Engineer: Which surface of the target, a YCII-related domain-containing protein, does this minibinder cover?

Analyst: Its second and third helices lie across a patch of helices, strands and connecting loops. Every structure and binding outcome here is a prediction, with no measured affinity behind it.

Engineer: The target reads: MTQSFFLIQYVQTGSNALREEKRGEHIAYRKGLGEALALAGPLLDDEGRPVGSVIILAAGSKADADRLATGDPFVEAGLLALESIKPMRIAAMVPPRP

The starting binder reads: MSEEEILRRLLRRGERAYRRARRAGRISEEELRRLLRQFRASYRHAGNVELFRRATSIFIRRLGQ

Predicted starting complex, target first:
Amino acid sequence: MTQSFFLIQYVQTGSNALREEKRGEHIAYRKGLGEALALAGPLLDDEGRPVGSVIILAAGSKADADRLATGDPFVEAGLLALESIKPMRIAAMVPPRP
Amino acid sequence: MSEEEILRRLLRRGERAYRRARRAGRISEEELRRLLRQFRASYRHAGNVELFRRATSIFIRRLGQ
């Protein structure tokens, strides 16, 4: 069965202090997604400060992707709000370098 | 109008949308409570009016899907 991927964008609606407070819970959530998580990272403004997040998530449906994406402790805490989910295909990907 | 009053007006707008969605019955009670809890958390931790306005818009959209 071929897995579908979804591009998920969040907007940050809470403070960076709240982001730091919840960072550990968020990391545990990300680890729990395992192989379903193809890509994750903060979206930054021009000064390098977080203004949101993006993930690319393997899921069986858009509804499943929505459920997984909104299970993030950042969403539960009101730090991030789910802005969009779009199906996509991954044509190329290069791992980030250290 | 003060920033606190604007935030409270946005909160009430979202709560009215919540009540409309609940009456419509298209979303389960469990999911409605989860969405409202998250929206209220955004209010408590709002960084400013602009950010909470965006959170409110997103919440209302999710209630109408």

Each design modifies the best so far, the template. What about arginine in place of the binder's Glu31, which has no steady target contact?

Analyst: It ranks far better and becomes the template. Arg31 forms a salt bridge with the target's Asp66, so attraction probably replaces repulsion. The binder's Arg34 and Gln38 also gain backbone hydrogen bonds to the target's Arg67 and Thr70, respectively.

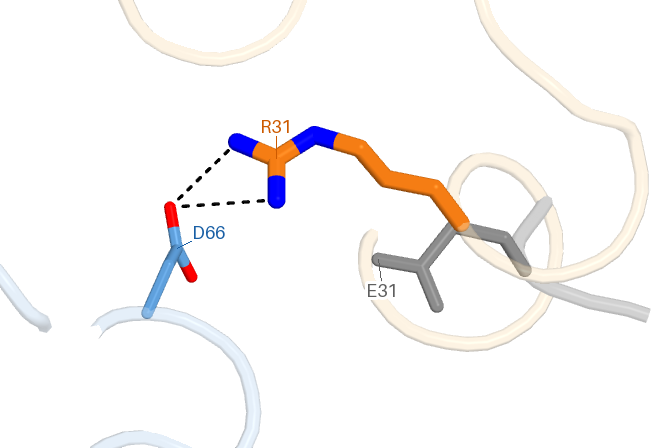
Arginine in place of Glu31 near Asp66, with the old side chain gray, the new one orange and target residues blue. Only one of the repeated predictions is pictured each time, with dashes for its possible hydrogen bonds; only those that persist from model to model count as bonds in the text.

Engineer: And lysine in place of Arg34, with tryptophan in place of Gln38? Arg34 hydrogen-bonds to the target's Arg67 and Thr70; Gln38 bonds to Thr70 and Glu76 and rests against Val75.

Analyst: That design is predicted to bind much more weakly. Trp38 finds the target's Val75, Leu80 and Ala81, but Lys34 holds nothing steadily, and the binder's Arg37 loses its salt bridge to Glu76. The broken polar network probably matters, though neither swap is isolated.

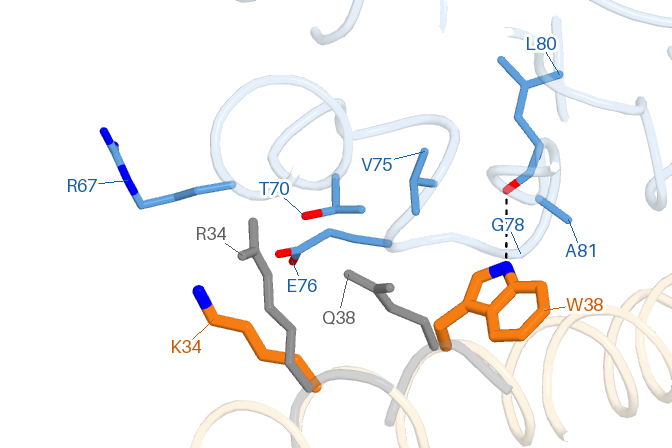
Lysine in place of Arg34 and tryptophan in place of Gln38, with target Arg67, Thr70, Val75, Glu76, Leu80 and Ala81.

Engineer: Suppose we put alanine in place of Arg54 and valine in place of Ile58. Both touch the target's Val11; Arg54 also pairs with Glu83, and Ile58 meets Ala81.

Analyst: The pair underperforms badly in silico. Val58 keeps its partners, Ala54 has no steady ones, and the binder's Arg34 slips off Arg67. Shortening both side chains may leave the target's strands poorly covered.

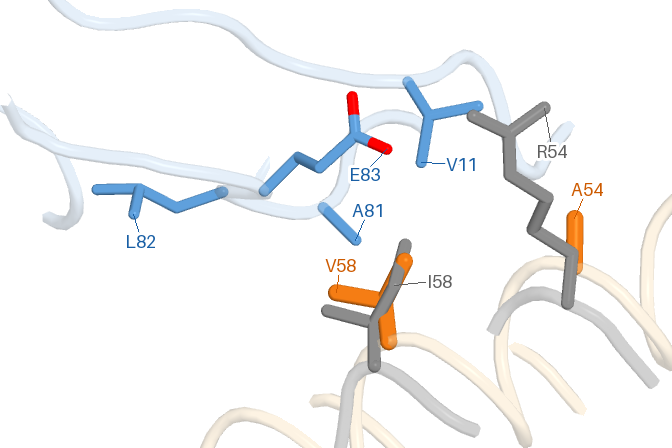
Alanine in place of Arg54 and valine in place of Ile58, with target Val11, Ala81 and Glu83.

Engineer: How does histidine fare in place of Arg31, the partner of the target's Asp66?

Analyst: It ranks far worse. His31 only grazes Asp66, and the binder's Arg34 lets go of Arg67. Shorter and mostly uncharged, histidine seems a poor substitute in a salt bridge.

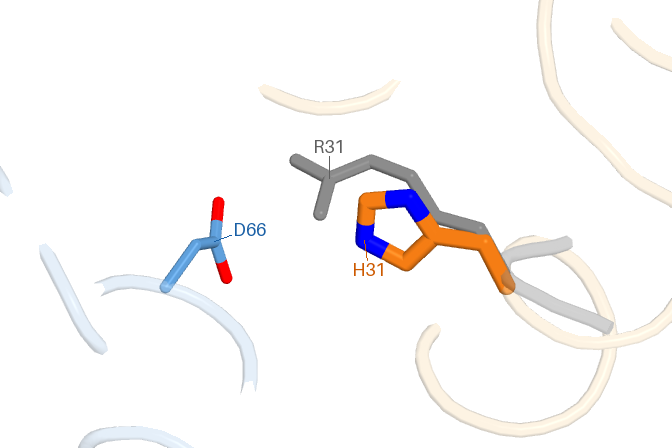
Histidine in place of Arg31, with target Asp66.

Engineer: What about tyrosine in place of Phe59, which makes no lasting target contact?

Analyst: This swap is computed to be favorable and joins the template. Tyr59 settles against the target's Ala81, and the binder's Gly47 gains a backbone hydrogen bond with Thr13, although its Ser42 and Arg61 lose bonds to the target's backbone. The added hydroxyl may give the ring useful reach.

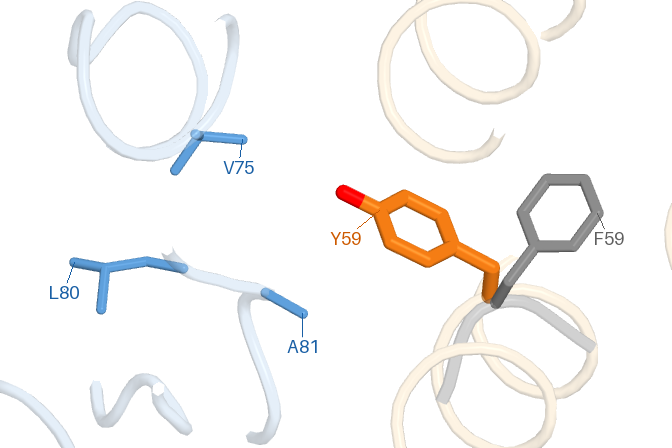
Tyrosine in place of Phe59, with target Val75, Leu80 and Ala81.

Engineer: And tyrosine in place of Ile58, which lies against the target's Val11 and Ala81?

Analyst: Predicted binding is much weaker. Tyr58 lies along the target's Leu82, Glu83 and Ser84 instead, while the binder's Ala41 leaves Ala77 and its Leu51 moves off Thr13. The ring may be too large for isoleucine's seat.

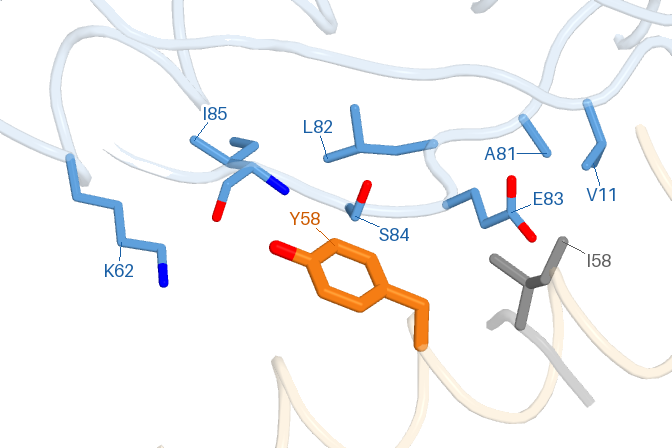
Tyrosine in place of Ile58, with target Val11, Ala81, Leu82, Glu83 and Ser84.

Engineer: Ser42 only brushes the target's Thr13 and Gly78. What happens with aspartate in its place?

Analyst: The design ranks far worse, and its position on the target is too uncertain to read contacts from. One possibility is that the charge is shielded from water with nothing to balance it.

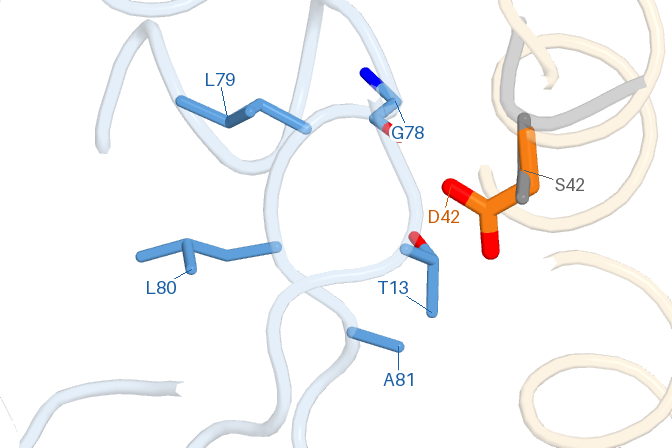
Aspartate in place of Ser42, with target Thr13, Gly78 and Leu79.

Engineer: Consider glutamate in place of Gln38 and valine in place of Arg54. Gln38 engages the target's Thr70, Val75 and Glu76, and Arg54 leans on Val11.

Analyst: Together they are computed to be strongly unfavorable. Glu38 retains only Val75, Val54 hardly reaches Val11, and the binder's Arg34 loses backbone hydrogen bonds. Glutamate lacks glutamine's donor group and may repel Glu76, but either swap could be responsible.

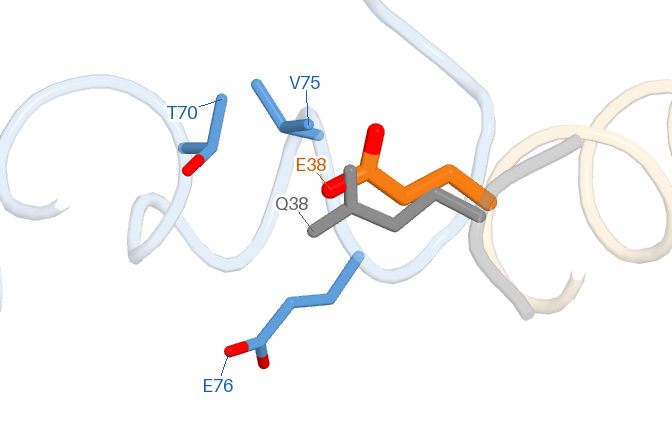
Glutamate in place of Gln38, with target Thr70, Val75 and Glu76.

Engineer: How about leucine in place of Ala41, which sits against the target's Ala77?

Analyst: It underperforms by a wide margin in silico. Leu41 still touches Ala77, but the binder's Arg31 and Arg34 lose Asp66 and Arg67. Extra bulk probably levers the helix away.

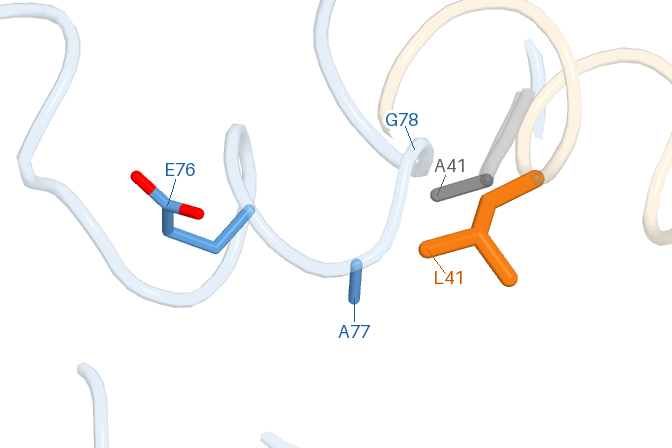
Leucine in place of Ala41, with target Glu76, Ala77 and Gly78.

Engineer: And arginine in place of Leu51, which rests on the target's Thr13?

Analyst: The design is predicted to bind far more weakly. Arg51 keeps Thr13 and bonds to the backbone of the target's Gly14, while the binder's Tyr59 leaves Ala81. The contacts don't clearly explain so large a drop.

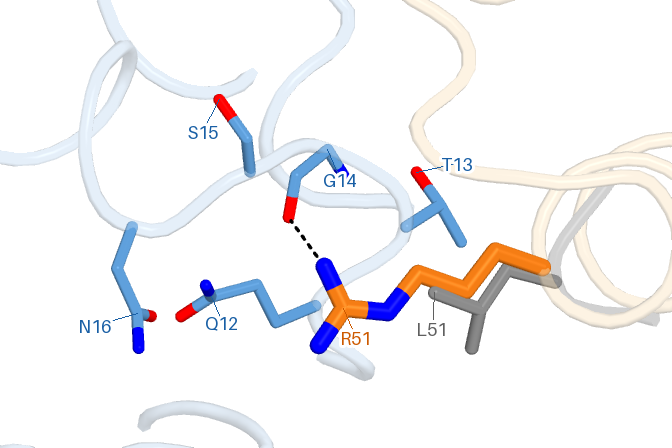
Arginine in place of Leu51, with target Thr13, Gly14 and Ser15.

Engineer: What of aspartate in place of Glu30, with alanine in place of Ser42? Glu30 forms a salt bridge with the target's Arg67, and Ser42 skims Thr13 and Gly78.

Analyst: The ranking is essentially unchanged, so the template stays. Asp30 drops the bridge, and Ala42 makes the same faint contacts. Both that bridge and the serine hydroxyl look dispensable, unless the swaps offset each other.

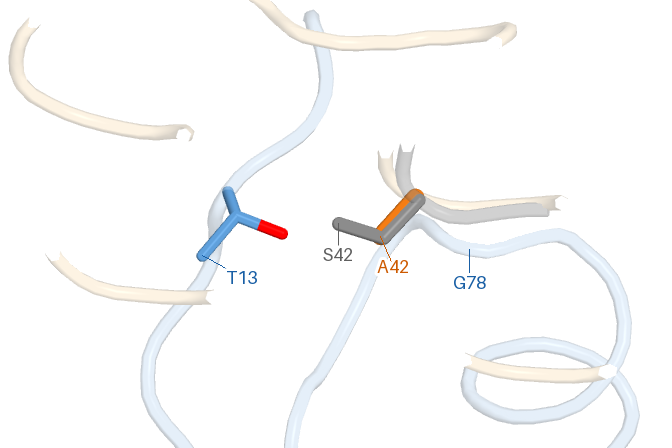
Alanine in place of Ser42, with target Thr13 and Gly78.

Engineer: Take glutamine in place of Arg34. The arginine lies against the target's Arg67 and Thr70, bonding to both, close to Arg67's like charge.

Analyst: That ranks worse. Gln34 keeps only a hydrogen bond to Thr70. Arginine's length and multiple donors apparently outweigh the repulsion.

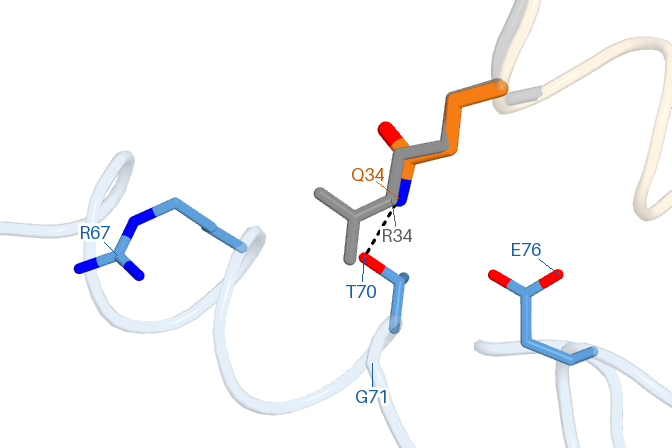
Glutamine in place of Arg34, with target Arg67 and Thr70.

Engineer: What about lysine in place of Arg37, which pairs with the target's Glu76, plus valine in place of Ala41, against Ala77?

Analyst: The computed effect is highly unfavorable. Val41 stays on Ala77, but Lys37 has no steady partner, and the binder's Arg34 and Gln38 lose hydrogen bonds. The missing salt bridge, valine's bulk or both could be the cause.

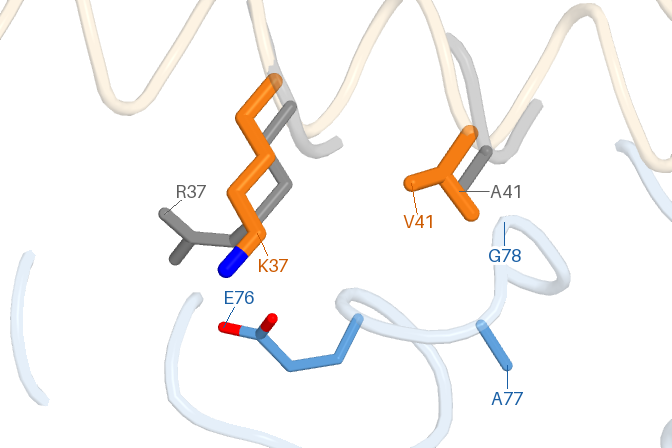
Lysine in place of Arg37 and valine in place of Ala41, with target Glu76 and Ala77.

Engineer: And phenylalanine in place of Ala41, at that contact with the target's Ala77?

Analyst: It ranks far below the template. Phe41 spreads over the target's Leu18, Ala77, Gly78 and Leu79, yet the binder's Arg31 and Arg34 lose Asp66 and Arg67, as with leucine. Local gains seem to come at the cost of seating the whole helix.

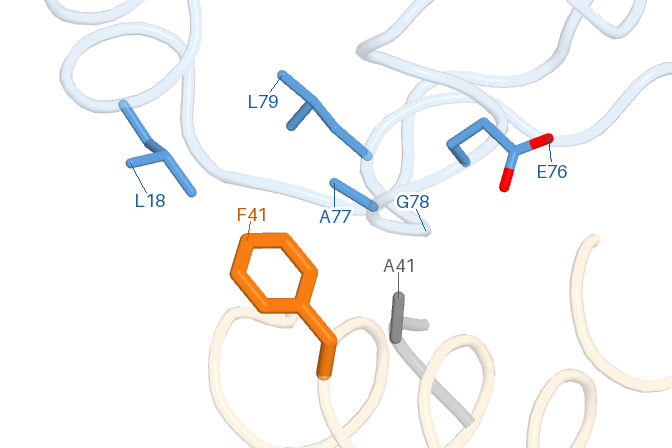
Phenylalanine in place of Ala41, with target Leu18, Ala77, Gly78 and Leu79.

Engineer: Arg62 forms a salt bridge with the target's Asp66 and touches Leu82. How does glutamate do in its place?

Analyst: It underperforms heavily in silico, and no reliable bound arrangement emerges. Setting a negative charge opposite Asp66 likely turns attraction into repulsion.

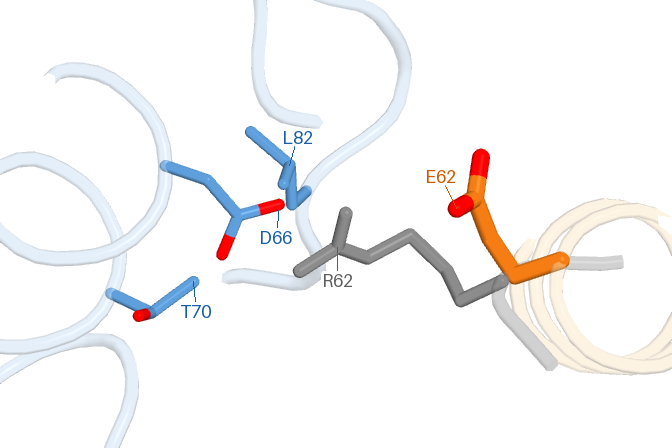
Glutamate in place of Arg62, with target Asp66 and Leu82.

Engineer: Suppose we put asparagine in place of His45 and alanine in place of Gly47. His45 touches the target's Leu18, and Gly47 shares a backbone hydrogen bond with Thr13.

Analyst: This design is predicted to bind more tightly and becomes the template. Both contacts survive, while Asn45 bonds to the backbone of the target's Ala77 and Ala47 nestles against Gly14. Either addition may help; their contributions can't be separated.

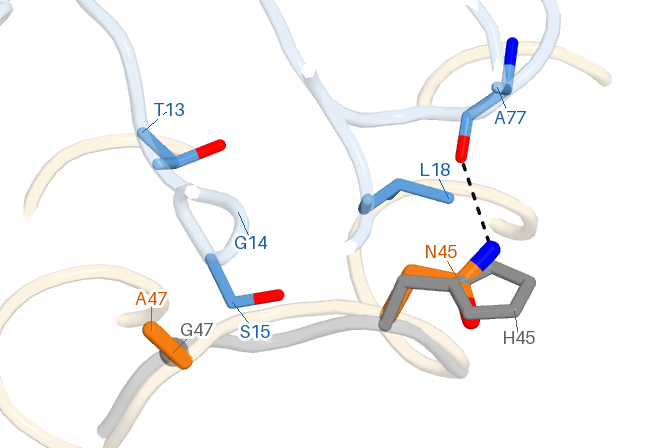
Asparagine in place of His45 and alanine in place of Gly47, with target Thr13, Gly14, Leu18 and Ala77.

Engineer: And phenylalanine in place of Asn45, which meets the target's Leu18 and bonds to Ala77?

Analyst: The swap is computed to be very unfavorable. Phe45 keeps Leu18, but its ring cannot make that hydrogen bond, suggesting a compact polar group suits this spot.

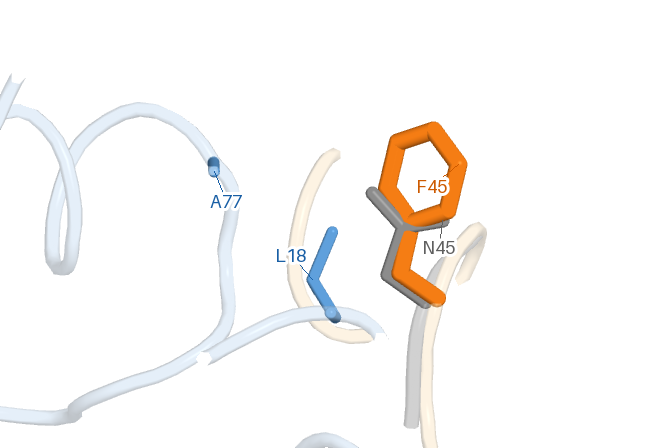
Phenylalanine in place of Asn45, with target Leu18 and Ala77.

Engineer: Which design comes out best overall?

Analyst: The one carrying Arg31, Asn45, Ala47 and Tyr59. It ranks far better than the start, and its interface is predicted with confidence. Its sequence is: MSEEEILRRLLRRGERAYRRARRAGRISEERLRRLLRQFRASYRNAANVELFRRATSIYIRRLGQ

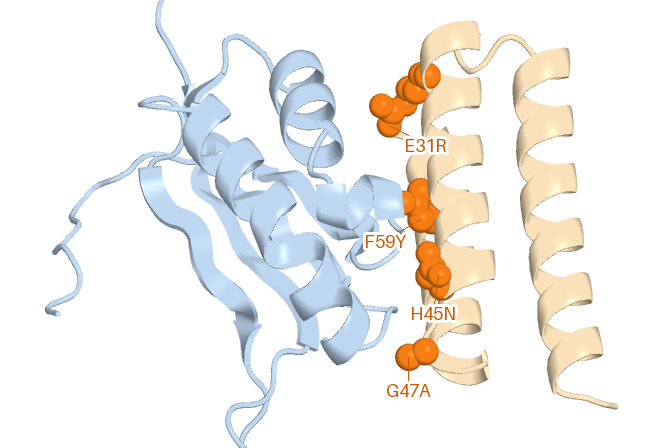
The whole final complex, target pale blue and binder pale orange, with side chains that differ from the start as orange spheres.

Engineer: So what does this target want from a binder?

Analyst: Along its helices, the predictions favor arginines at binder positions 31 and 62 for Asp66, at 34 for Arg67 and Thr70, and at 37 for Glu76, with Gln38 bonding to Thr70 and Glu76. Near the target's loops, they favor a tiny Ala41, a small neutral residue at 42, and Asn45 with Ala47. Leu51 covers the target's Thr13, while Arg54, Ile58 and Tyr59 cover its strands around Val11 and Ala81. Support for positions 37, 38, 47 and 54 comes only from paired swaps.

The predictions argue against acidic side chains facing Asp66 or at binder position 42, anything larger than alanine at 41, phenylalanine at 45, arginine at 51 and tyrosine at 58. They also disfavor new local contacts that pull the binder's arginines off the target's helix.